Student: The site on this bacterial type II toxin-antitoxin system RelE/ParE family toxin mixes lysine-rich helical surface with hydrophobic patches. How should a nanobody balance charge against shape there?

The target is: MDAEPPKLQARFYRTARGNEPVREWLKSFPKKDKKRIGEDISTIQFGWPVGYPTCRPLAHGIWEARTHLDDVIAQVYFFVAGDTMYLLHGIIKKTQETPKAAIDLARSRKQEIESELAKLRKRLGDKA

The starting nanobody is: EVQLVESGGGLVQAGGSLRLSCVASGIDDDGFWLAWYRQPPGNERDWVATIFDERIYYADSVKGRFTVSRDNAKNTLYLQMNSLEPEDTATYYCWDWLDDIWGQGTLVTVSS

The two are predicted to dock like this:
């Protein structure tokens, strides 16, 4: 059975300077770990919405994707707008639940992307 | 450094077939996060198909007509295109999602 078409595009948060911290974070892993994280990202892209155990919702429209690596858990924060999931921040969980600092950073990056999307919508509307 | 080179495009009659190739060099991984996109004349790039390791996904417009395969020994991704229609006319691009690297594209023209 062929796979369904993707429900979501996956895009990385990009700083004003053009850096993509989540892409660089993901590239820093060994091949085995990158594959596991990538498989969970693809599951979300092609099967959204996705819940426990892969994803859980957090406050402010942020979602957490969890990938079990051998001894640790990789956590990727994202949000969905339209047909796109935006990858906001990635961490390795060593001891505790998601730290406040990581969620705050993901929220700040989400707000940046939302502002950029609103500007694009206004520009396209102005050209009507 | 990562480079992707597409080939195999050309002129073909409607109903015909072509096989496109994307040769990847400099990839540290096996290139398991690759995709085919196409850009019809005067339009934006459209997603065609994606390969994530062993998983392959197709756009509805090409499902059943196009097949992706991979030759890991040659670091090559293939797009077999059958039952081509004039609407398939486009420049076809290979893309490495993780490295954000695009090939330069190969033109496919399907005449009626």
């Amino acid at each position: 059975m062929d796979a369904e078409p993707p429900k979501l595009q996956a895009r990385f948060y990009r700083t004003a300077r053009g850096n993509e911290p989540v892409r660089e974070w993901l590239k820093s892993f060994p091949k085995k770990d990158k594959k596991r994280i990538g498989e969970d990202i693809s599951t979300i892209q092609f099967g959204w919405p996705v819940g426990y155990p892969t994803c859980r919702p957090l406050a402010h429209g942020i979602w957490e994707a969890r990938t079990h690596l051998d001894d640790v858990i990789a956590q990727v924060y994202f949000f969905v707008a339209g047909d796109t999931m935006y990858l906001l921040h990635g961490i390795i969980k060593k001891t505790q639940e998601t730290p406040k600092a990581a969620i705050d950073l993901a929220r700040s990056r989400k707000q940046e992307i939302e502002s950029e999307l609103a500007k694009l919508r206004k520009r396209l509307g102005d050209k009507a | 450094e990562v480079q992707l080179v597409e080939s195999g495009g050309g002129l073909v009659q409607a109903g015909g077939s072509l096989r496109l190739s994307c040769v990847a060099s400099g990839i540290d991984d096996d290139g398991f996060w690759l995709a085919w996109y196409r850009q019809p004349p005067g339009n934006e790039r459209d997603w065609v198909a994606t390969i994530f390791d062993e998983r392959i996904y197709y756009a509805d417009s090409v499902k059943g007509r196009f097949t992706v395969s991979r030759d890991n020994a040659k670091n090559t991704l293939y797009l077999q295109m059958n039952s081509l229609e004039p609407e398939d006319t486009a420049t076809y691009y290979c893309w490495d999602w993780l490295d954000d690297i695009w090939g330069q594209g190969t033109l496919v023209t399907v005449s009626s």

Tutor: It starts with both. Binder W97, in CDR3, sits among target A10, F12, L26, I41 and L87, while binder aspartates pair with target K27, K31, K34 and K35. Numbering is sequential along each chain, not an antibody scheme. The structures and the changes in binding are all predicted, not measured. Each round modifies the working design, the best so far, and is judged against it.

Student: What does W33Y do in CDR1?

Tutor: It comes out behind in the prediction. The tryptophan rests against target L26 and G38, and the tyrosine variant cannot be placed reliably. Glycine leaves room on a helix face, which the smaller ring may cover less well in this setting.

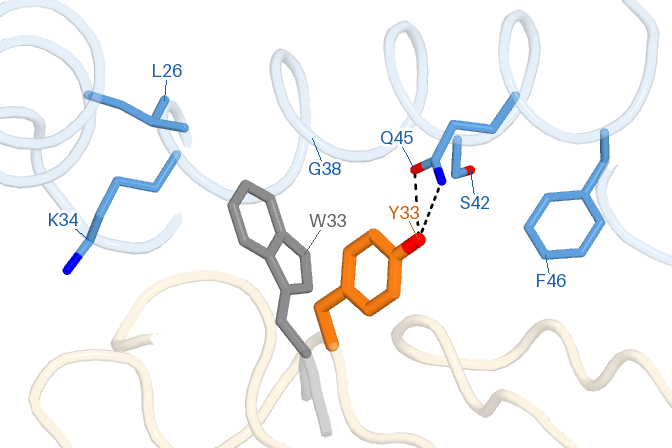
W33Y near target L26 and G38, with the old side chain gray, the new one orange and target residues blue. Throughout, dashed lines are the polar contacts of just the one model drawn; the discussion ignores those that don't recur across predictions.

Student: And L98H, in CDR3?

Tutor: That falls far behind in the prediction. Leucine lies against target L26 and K27, and its backbone hydrogen-bonds to target R23. With histidine, no dependable bound arrangement emerges. A polar ring probably suits that greasy contact poorly.

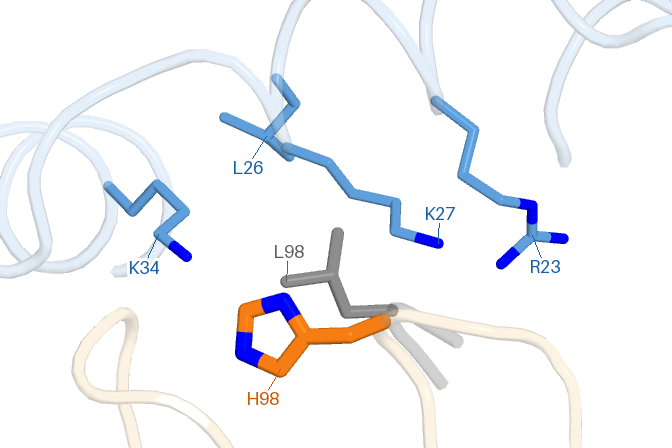
L98H laid onto the earlier design's pose, near target R23, L26 and K27.

Student: What about F32K in CDR1?

Tutor: The prediction puts it far behind. Phenylalanine leans on target K35, whereas the variant's placement is uncertain. Lysine's carbon chain makes a good partner for a ring, but a second lysine would likely be repelled.

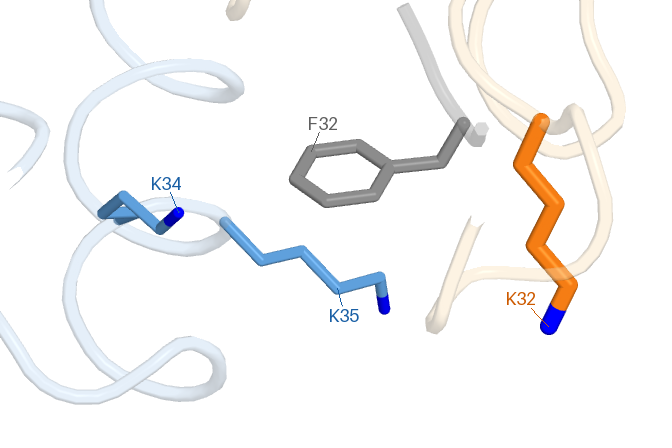
F32K beside target K34 and K35.

Student: Suppose Y57M in CDR2 comes with D100K in CDR3?

Tutor: Together they land far behind in the prediction. Binder Y57 touches target A3 and F46, and binder D100 touches target R23; the new contacts are unresolved. Losing the ring could hurt, as could a positive charge beside arginine, but this round cannot separate them.

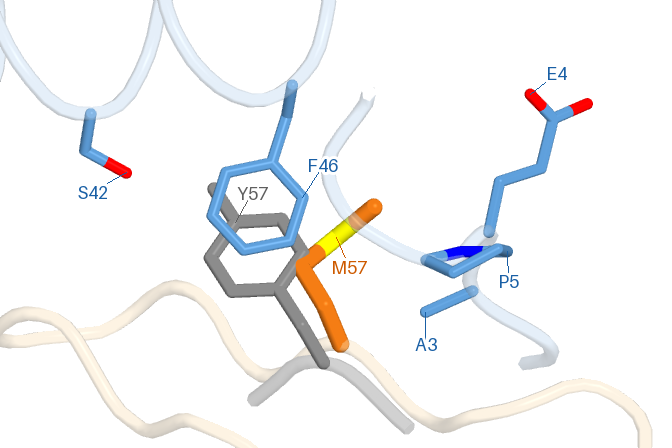
Y57M near target A3, S42 and F46.

Student: How does W33L fare?

Tutor: Far behind, in the prediction, and without a trustworthy complex. Leucine is hydrophobic, but presumably cannot replace the broad, flat face that tryptophan offers target L26 and G38.

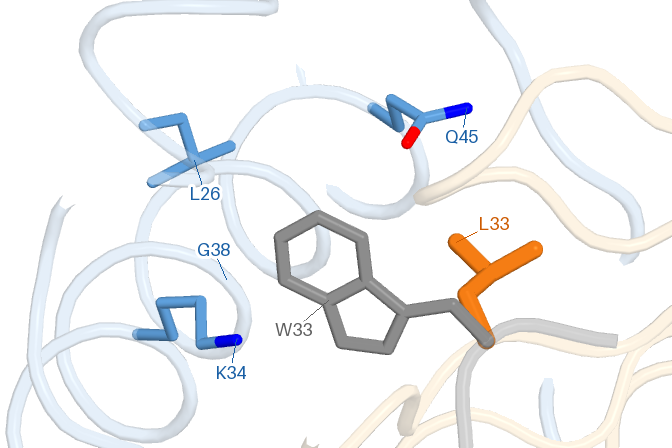
W33L overlaid on the earlier design's pose, with target L26 and G38.

Student: And W33I?

Tutor: It also comes out far behind in the prediction, with no reliable replacement for tryptophan's contacts. Both aliphatic residues cost more than tyrosine, suggesting that this position prefers an aromatic ring.

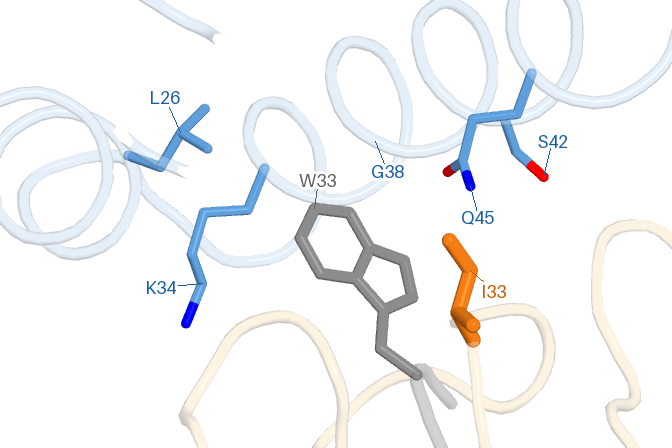
W33I near target L26, G38 and Q45.

Student: What happens with D99N in CDR3?

Tutor: It comes out ahead in the prediction and joins the working design. Aspartate forms a salt bridge with target K27, while asparagine only grazes target R23 and K27. The contacts don't explain the gain. Possibly the bridge fails to repay the cost of stripping water from a charged group.

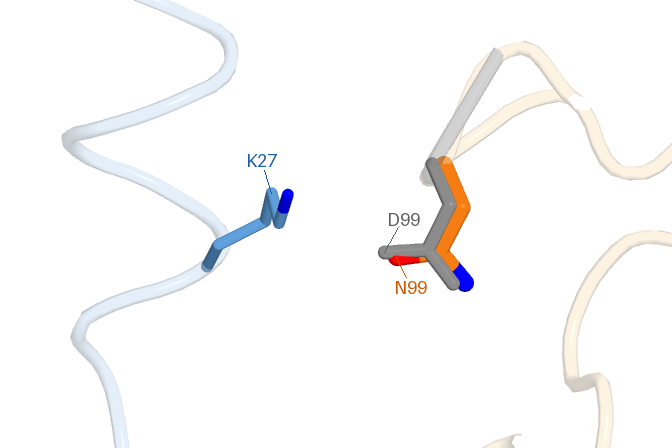
D99N beside target K27.

Student: What does L98S do?

Tutor: It drops far behind in the prediction, leaving the binding geometry uncertain. Serine has little carbon to lay against target L26 and K27. Both it and histidine could still offer the backbone hydrogen bond, so leucine's side chain seems to be what matters.

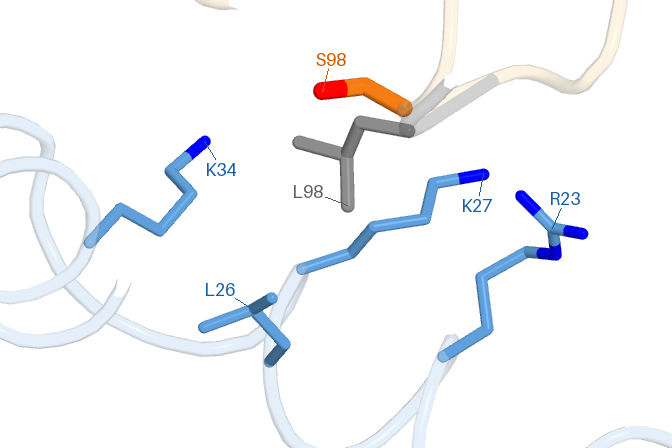
L98S placed on the earlier design's pose, near target R23, L26 and K27.

Student: How about D29T in CDR1?

Tutor: That ends up behind in the prediction. The salt bridge to target K34 disappears, and threonine finds no lasting partner. Elsewhere, binder D28 pairs with target K31 and binder W33 gains packing, but binder F32 leaves target K31 and K35, and binder Y57 loses a hydrogen bond. The cost may therefore be spread across the interface.

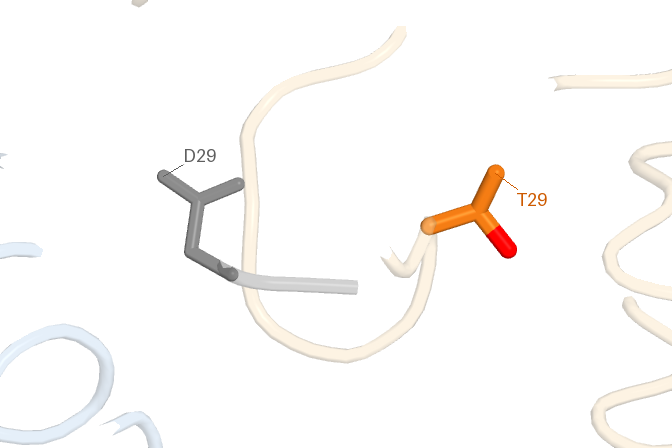
D29T with the old binder laid onto the new pose and no target residue close enough to draw.

Student: And Y57T?

Tutor: The prediction leaves it far behind. In the working design, tyrosine hydrogen-bonds to target S42 and rests on target F46. The variant has no convincing fit, and threonine is probably too short to do both jobs.

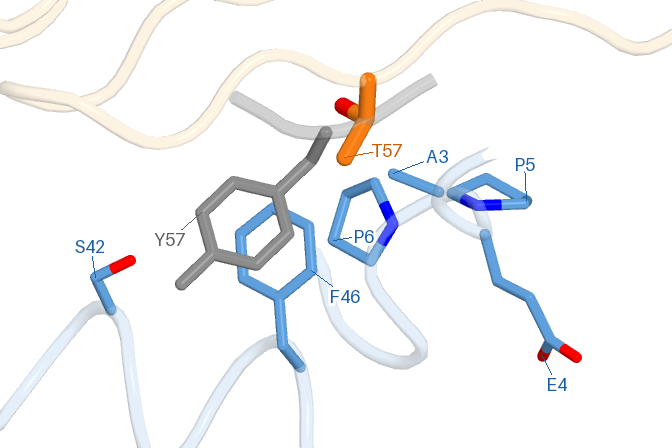
Y57T near target S42 and F46.

Student: What comes of F52V in CDR2?

Tutor: It moves far ahead in the prediction and is carried forward with N99. Phenylalanine spans target K35, G38 and E39, whereas valine sits against target E39 and S42. CDR1 also trades partners: binder D30 moves its salt bridge from target K31 to K34, replacing binder D29, which now rests on K31. A compact side chain may let the whole nanobody settle better against the helix.

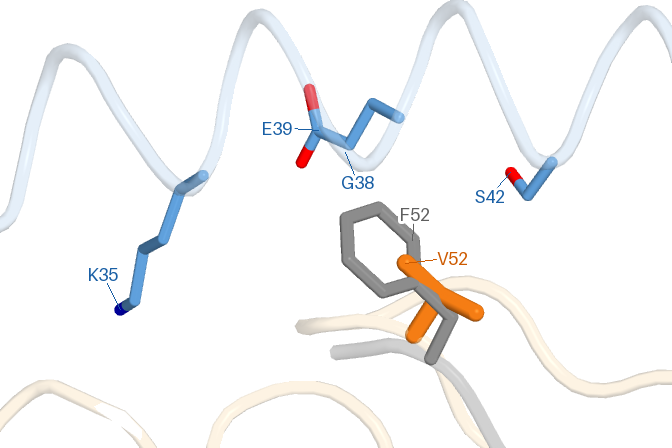
F52V with target K35, G38, E39 and S42.

Student: What about V52I together with N99Q?

Tutor: The pair comes out far behind in the prediction. Valine touches target E39 and S42, and binder N99 by now hydrogen-bonds to target K27; neither replacement can be positioned with confidence. Each adds just one carbon, so spacing may be tight at either site.

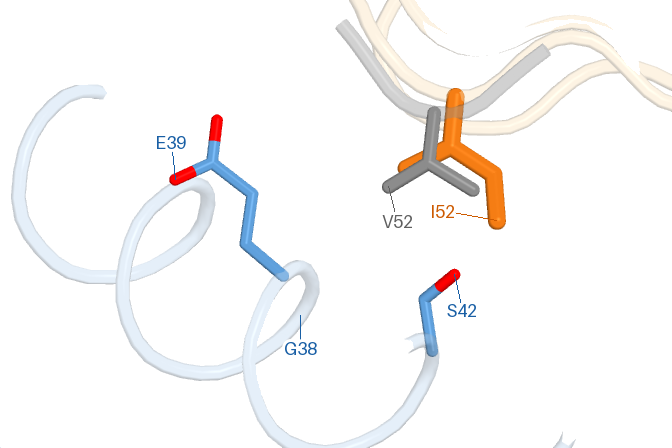
V52I near target G38, E39 and S42.

Student: And R55Y with Y57W, both in CDR2?

Tutor: They fall far behind in the prediction, with no credible docking. Binder R55 hydrogen-bonds to target T43 and the backbone of target E39, while binder Y57 engages target S42 and F46. Bulkier rings might disrupt those bonds or crowd the helix, though neither substitution is isolated.

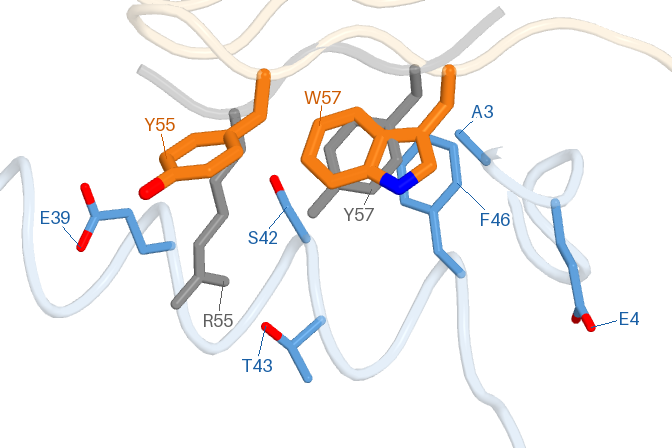
R55Y and Y57W near target E39, S42, T43 and F46.

Student: How does V52P do?

Tutor: It trails far behind in the prediction. Proline keeps the contact with target S42 but loses target E39, and binder D30 swings back from target K34 to K31. Proline's constrained backbone may reshape the loop, so being small is apparently not enough.

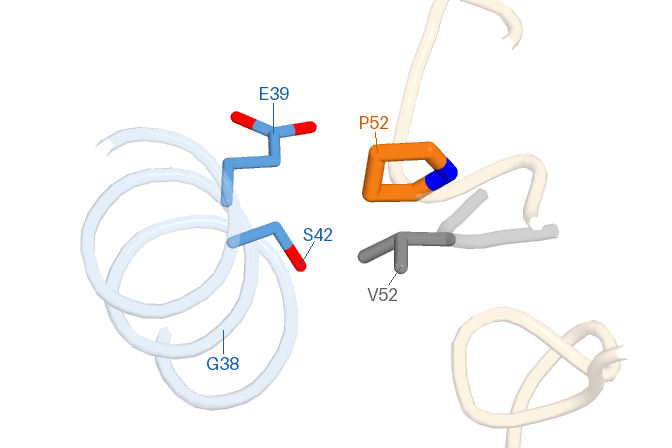
V52P beside target G38, E39 and S42.

Student: What if W33Y is combined with Y57R?

Tutor: That comes out ahead in the prediction, and both enter the working design. Binder W33 at this stage lies against target G38, I41, S42 and Q45; tyrosine keeps S42 and hydrogen-bonds to Q45. Binder R57 retains target F46 but not the hydrogen bond to target S42, and binder R55 loses its bonds to target E39 and T43.

Student: But W33Y alone is behind in the first round.

Tutor: Yes, in a design that lacks V52, N99 and R57. The changed surroundings may let its hydroxyl reach target Q45, but neither substitution can take the credit alone.

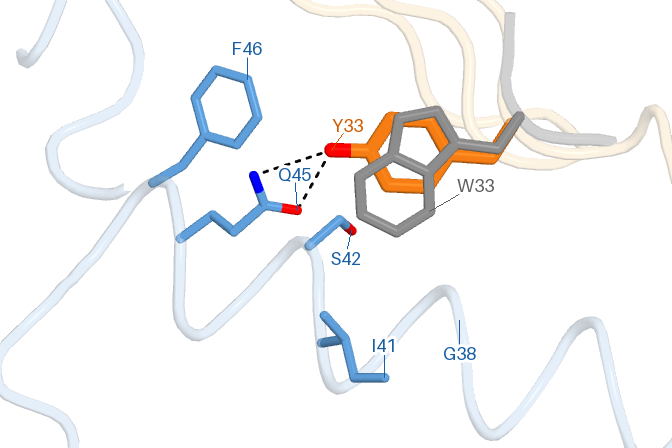
W33Y among target G38, I41, S42 and Q45.

Student: What does R57Q do?

Tutor: The prediction places it far behind. Glutamine still touches target F46, and binder R55 even regains its bond to target T43, so the contacts don't account for this. Perhaps arginine's flat, charged tip suits the phenyl ring better than a small amide does.

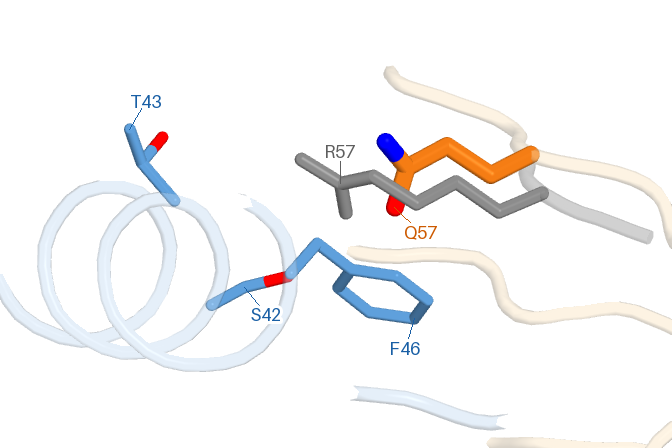
R57Q near target S42, T43 and F46.

Student: And D29F with R57Y?

Tutor: They come out behind in the prediction. Binder D29 rests on target K31, but phenylalanine holds no stable contact. Tyrosine recovers its hydrogen bond to target S42 and binder R55 recovers its own, while binder Y33 loses its packing on S42. Extra hydrogen bonds evidently guarantee nothing, and either substitution could be responsible.

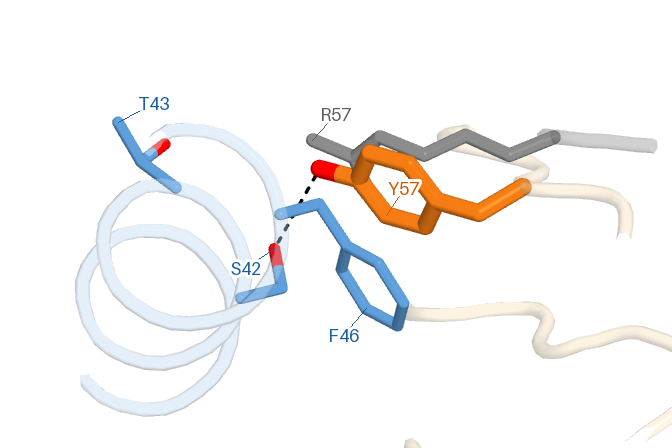
R57Y beside target S42, T43 and F46.

Student: What about A59N in CDR2?

Tutor: It comes out about level in the prediction, so alanine stays. Alanine only brushes target A3, and asparagine makes no persistent contact, as might be expected at the rim of an interface.

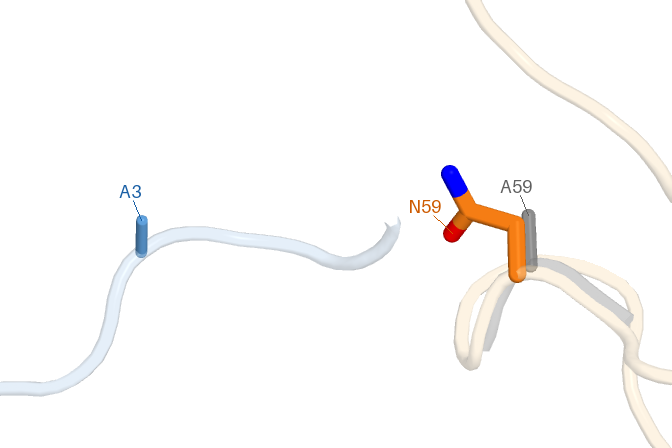
A59N near target A3.

Student: How do D29N and L98E fare together?

Tutor: They come out far behind in the prediction, with no well-defined complex. Binder D29 gives up its charge beside target K31, while glutamate brings a charge to where leucine meets target L26 and K27. The other substitutions at binder position 98 make L98E a plausible cause, but D29N may contribute.

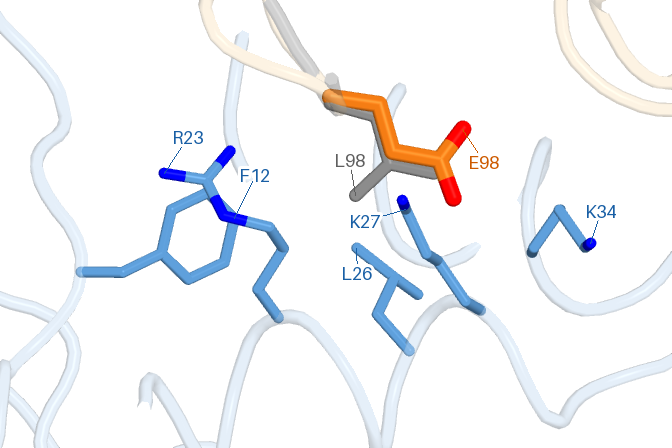
L98E set onto the earlier design's pose, near target R23, L26 and K27.

Student: Which design is best overall?

Tutor: The one carrying W33Y, F52V, Y57R and D99N. It comes out far ahead of the start in the prediction, with a confidently modelled interface.

Its sequence is: EVQLVESGGGLVQAGGSLRLSCVASGIDDDGFYLAWYRQPPGNERDWVATIVDERIRYADSVKGRFTVSRDNAKNTLYLQMNSLEPEDTATYYCWDWLNDIWGQGTLVTVSS

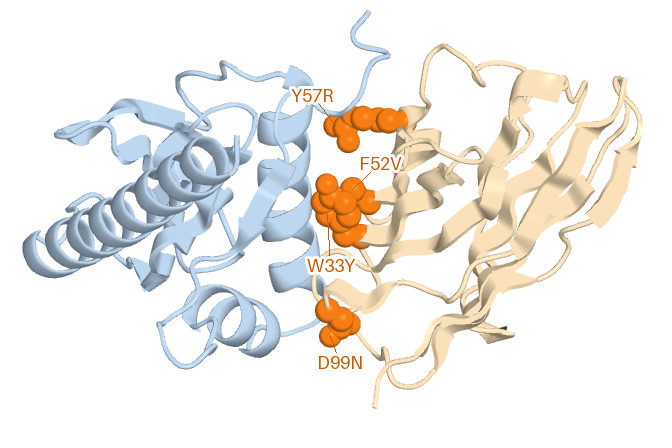
The whole final complex, with the target pale blue, the binder pale orange and side chains that differ from the start as orange spheres.

Student: So what does this target want from a binder?

Tutor: The predictions favor a hydrophobic anchor in CDR3. Binder W97, never varied here, fills the patch around target F12, L26, I41 and L87 and hydrogen-bonds to the backbone of target A10. Beside it, binder position 98 favors leucine, and 99 favors a neutral asparagine over aspartate next to target K27.

Along the target helix from K34 to F46, they favor phenylalanine at binder position 32, an aromatic ring at 33 and a compact valine at 52. Target F46 is covered by binder W47, T50 and position 57, where a long side chain with a flat end, arginine or tyrosine, does best. Binder D30 and D53, also unvaried, pair with target K34 and K35.

They disfavor polar replacements at binder position 98, lysine at 32, aliphatic residues at 33, proline at 52, and threonine or glutamine at 57, and no variant replacing D29 comes out ahead. Overall, they favor side chains that fit their current neighbours over simply adding salt bridges or hydrogen bonds.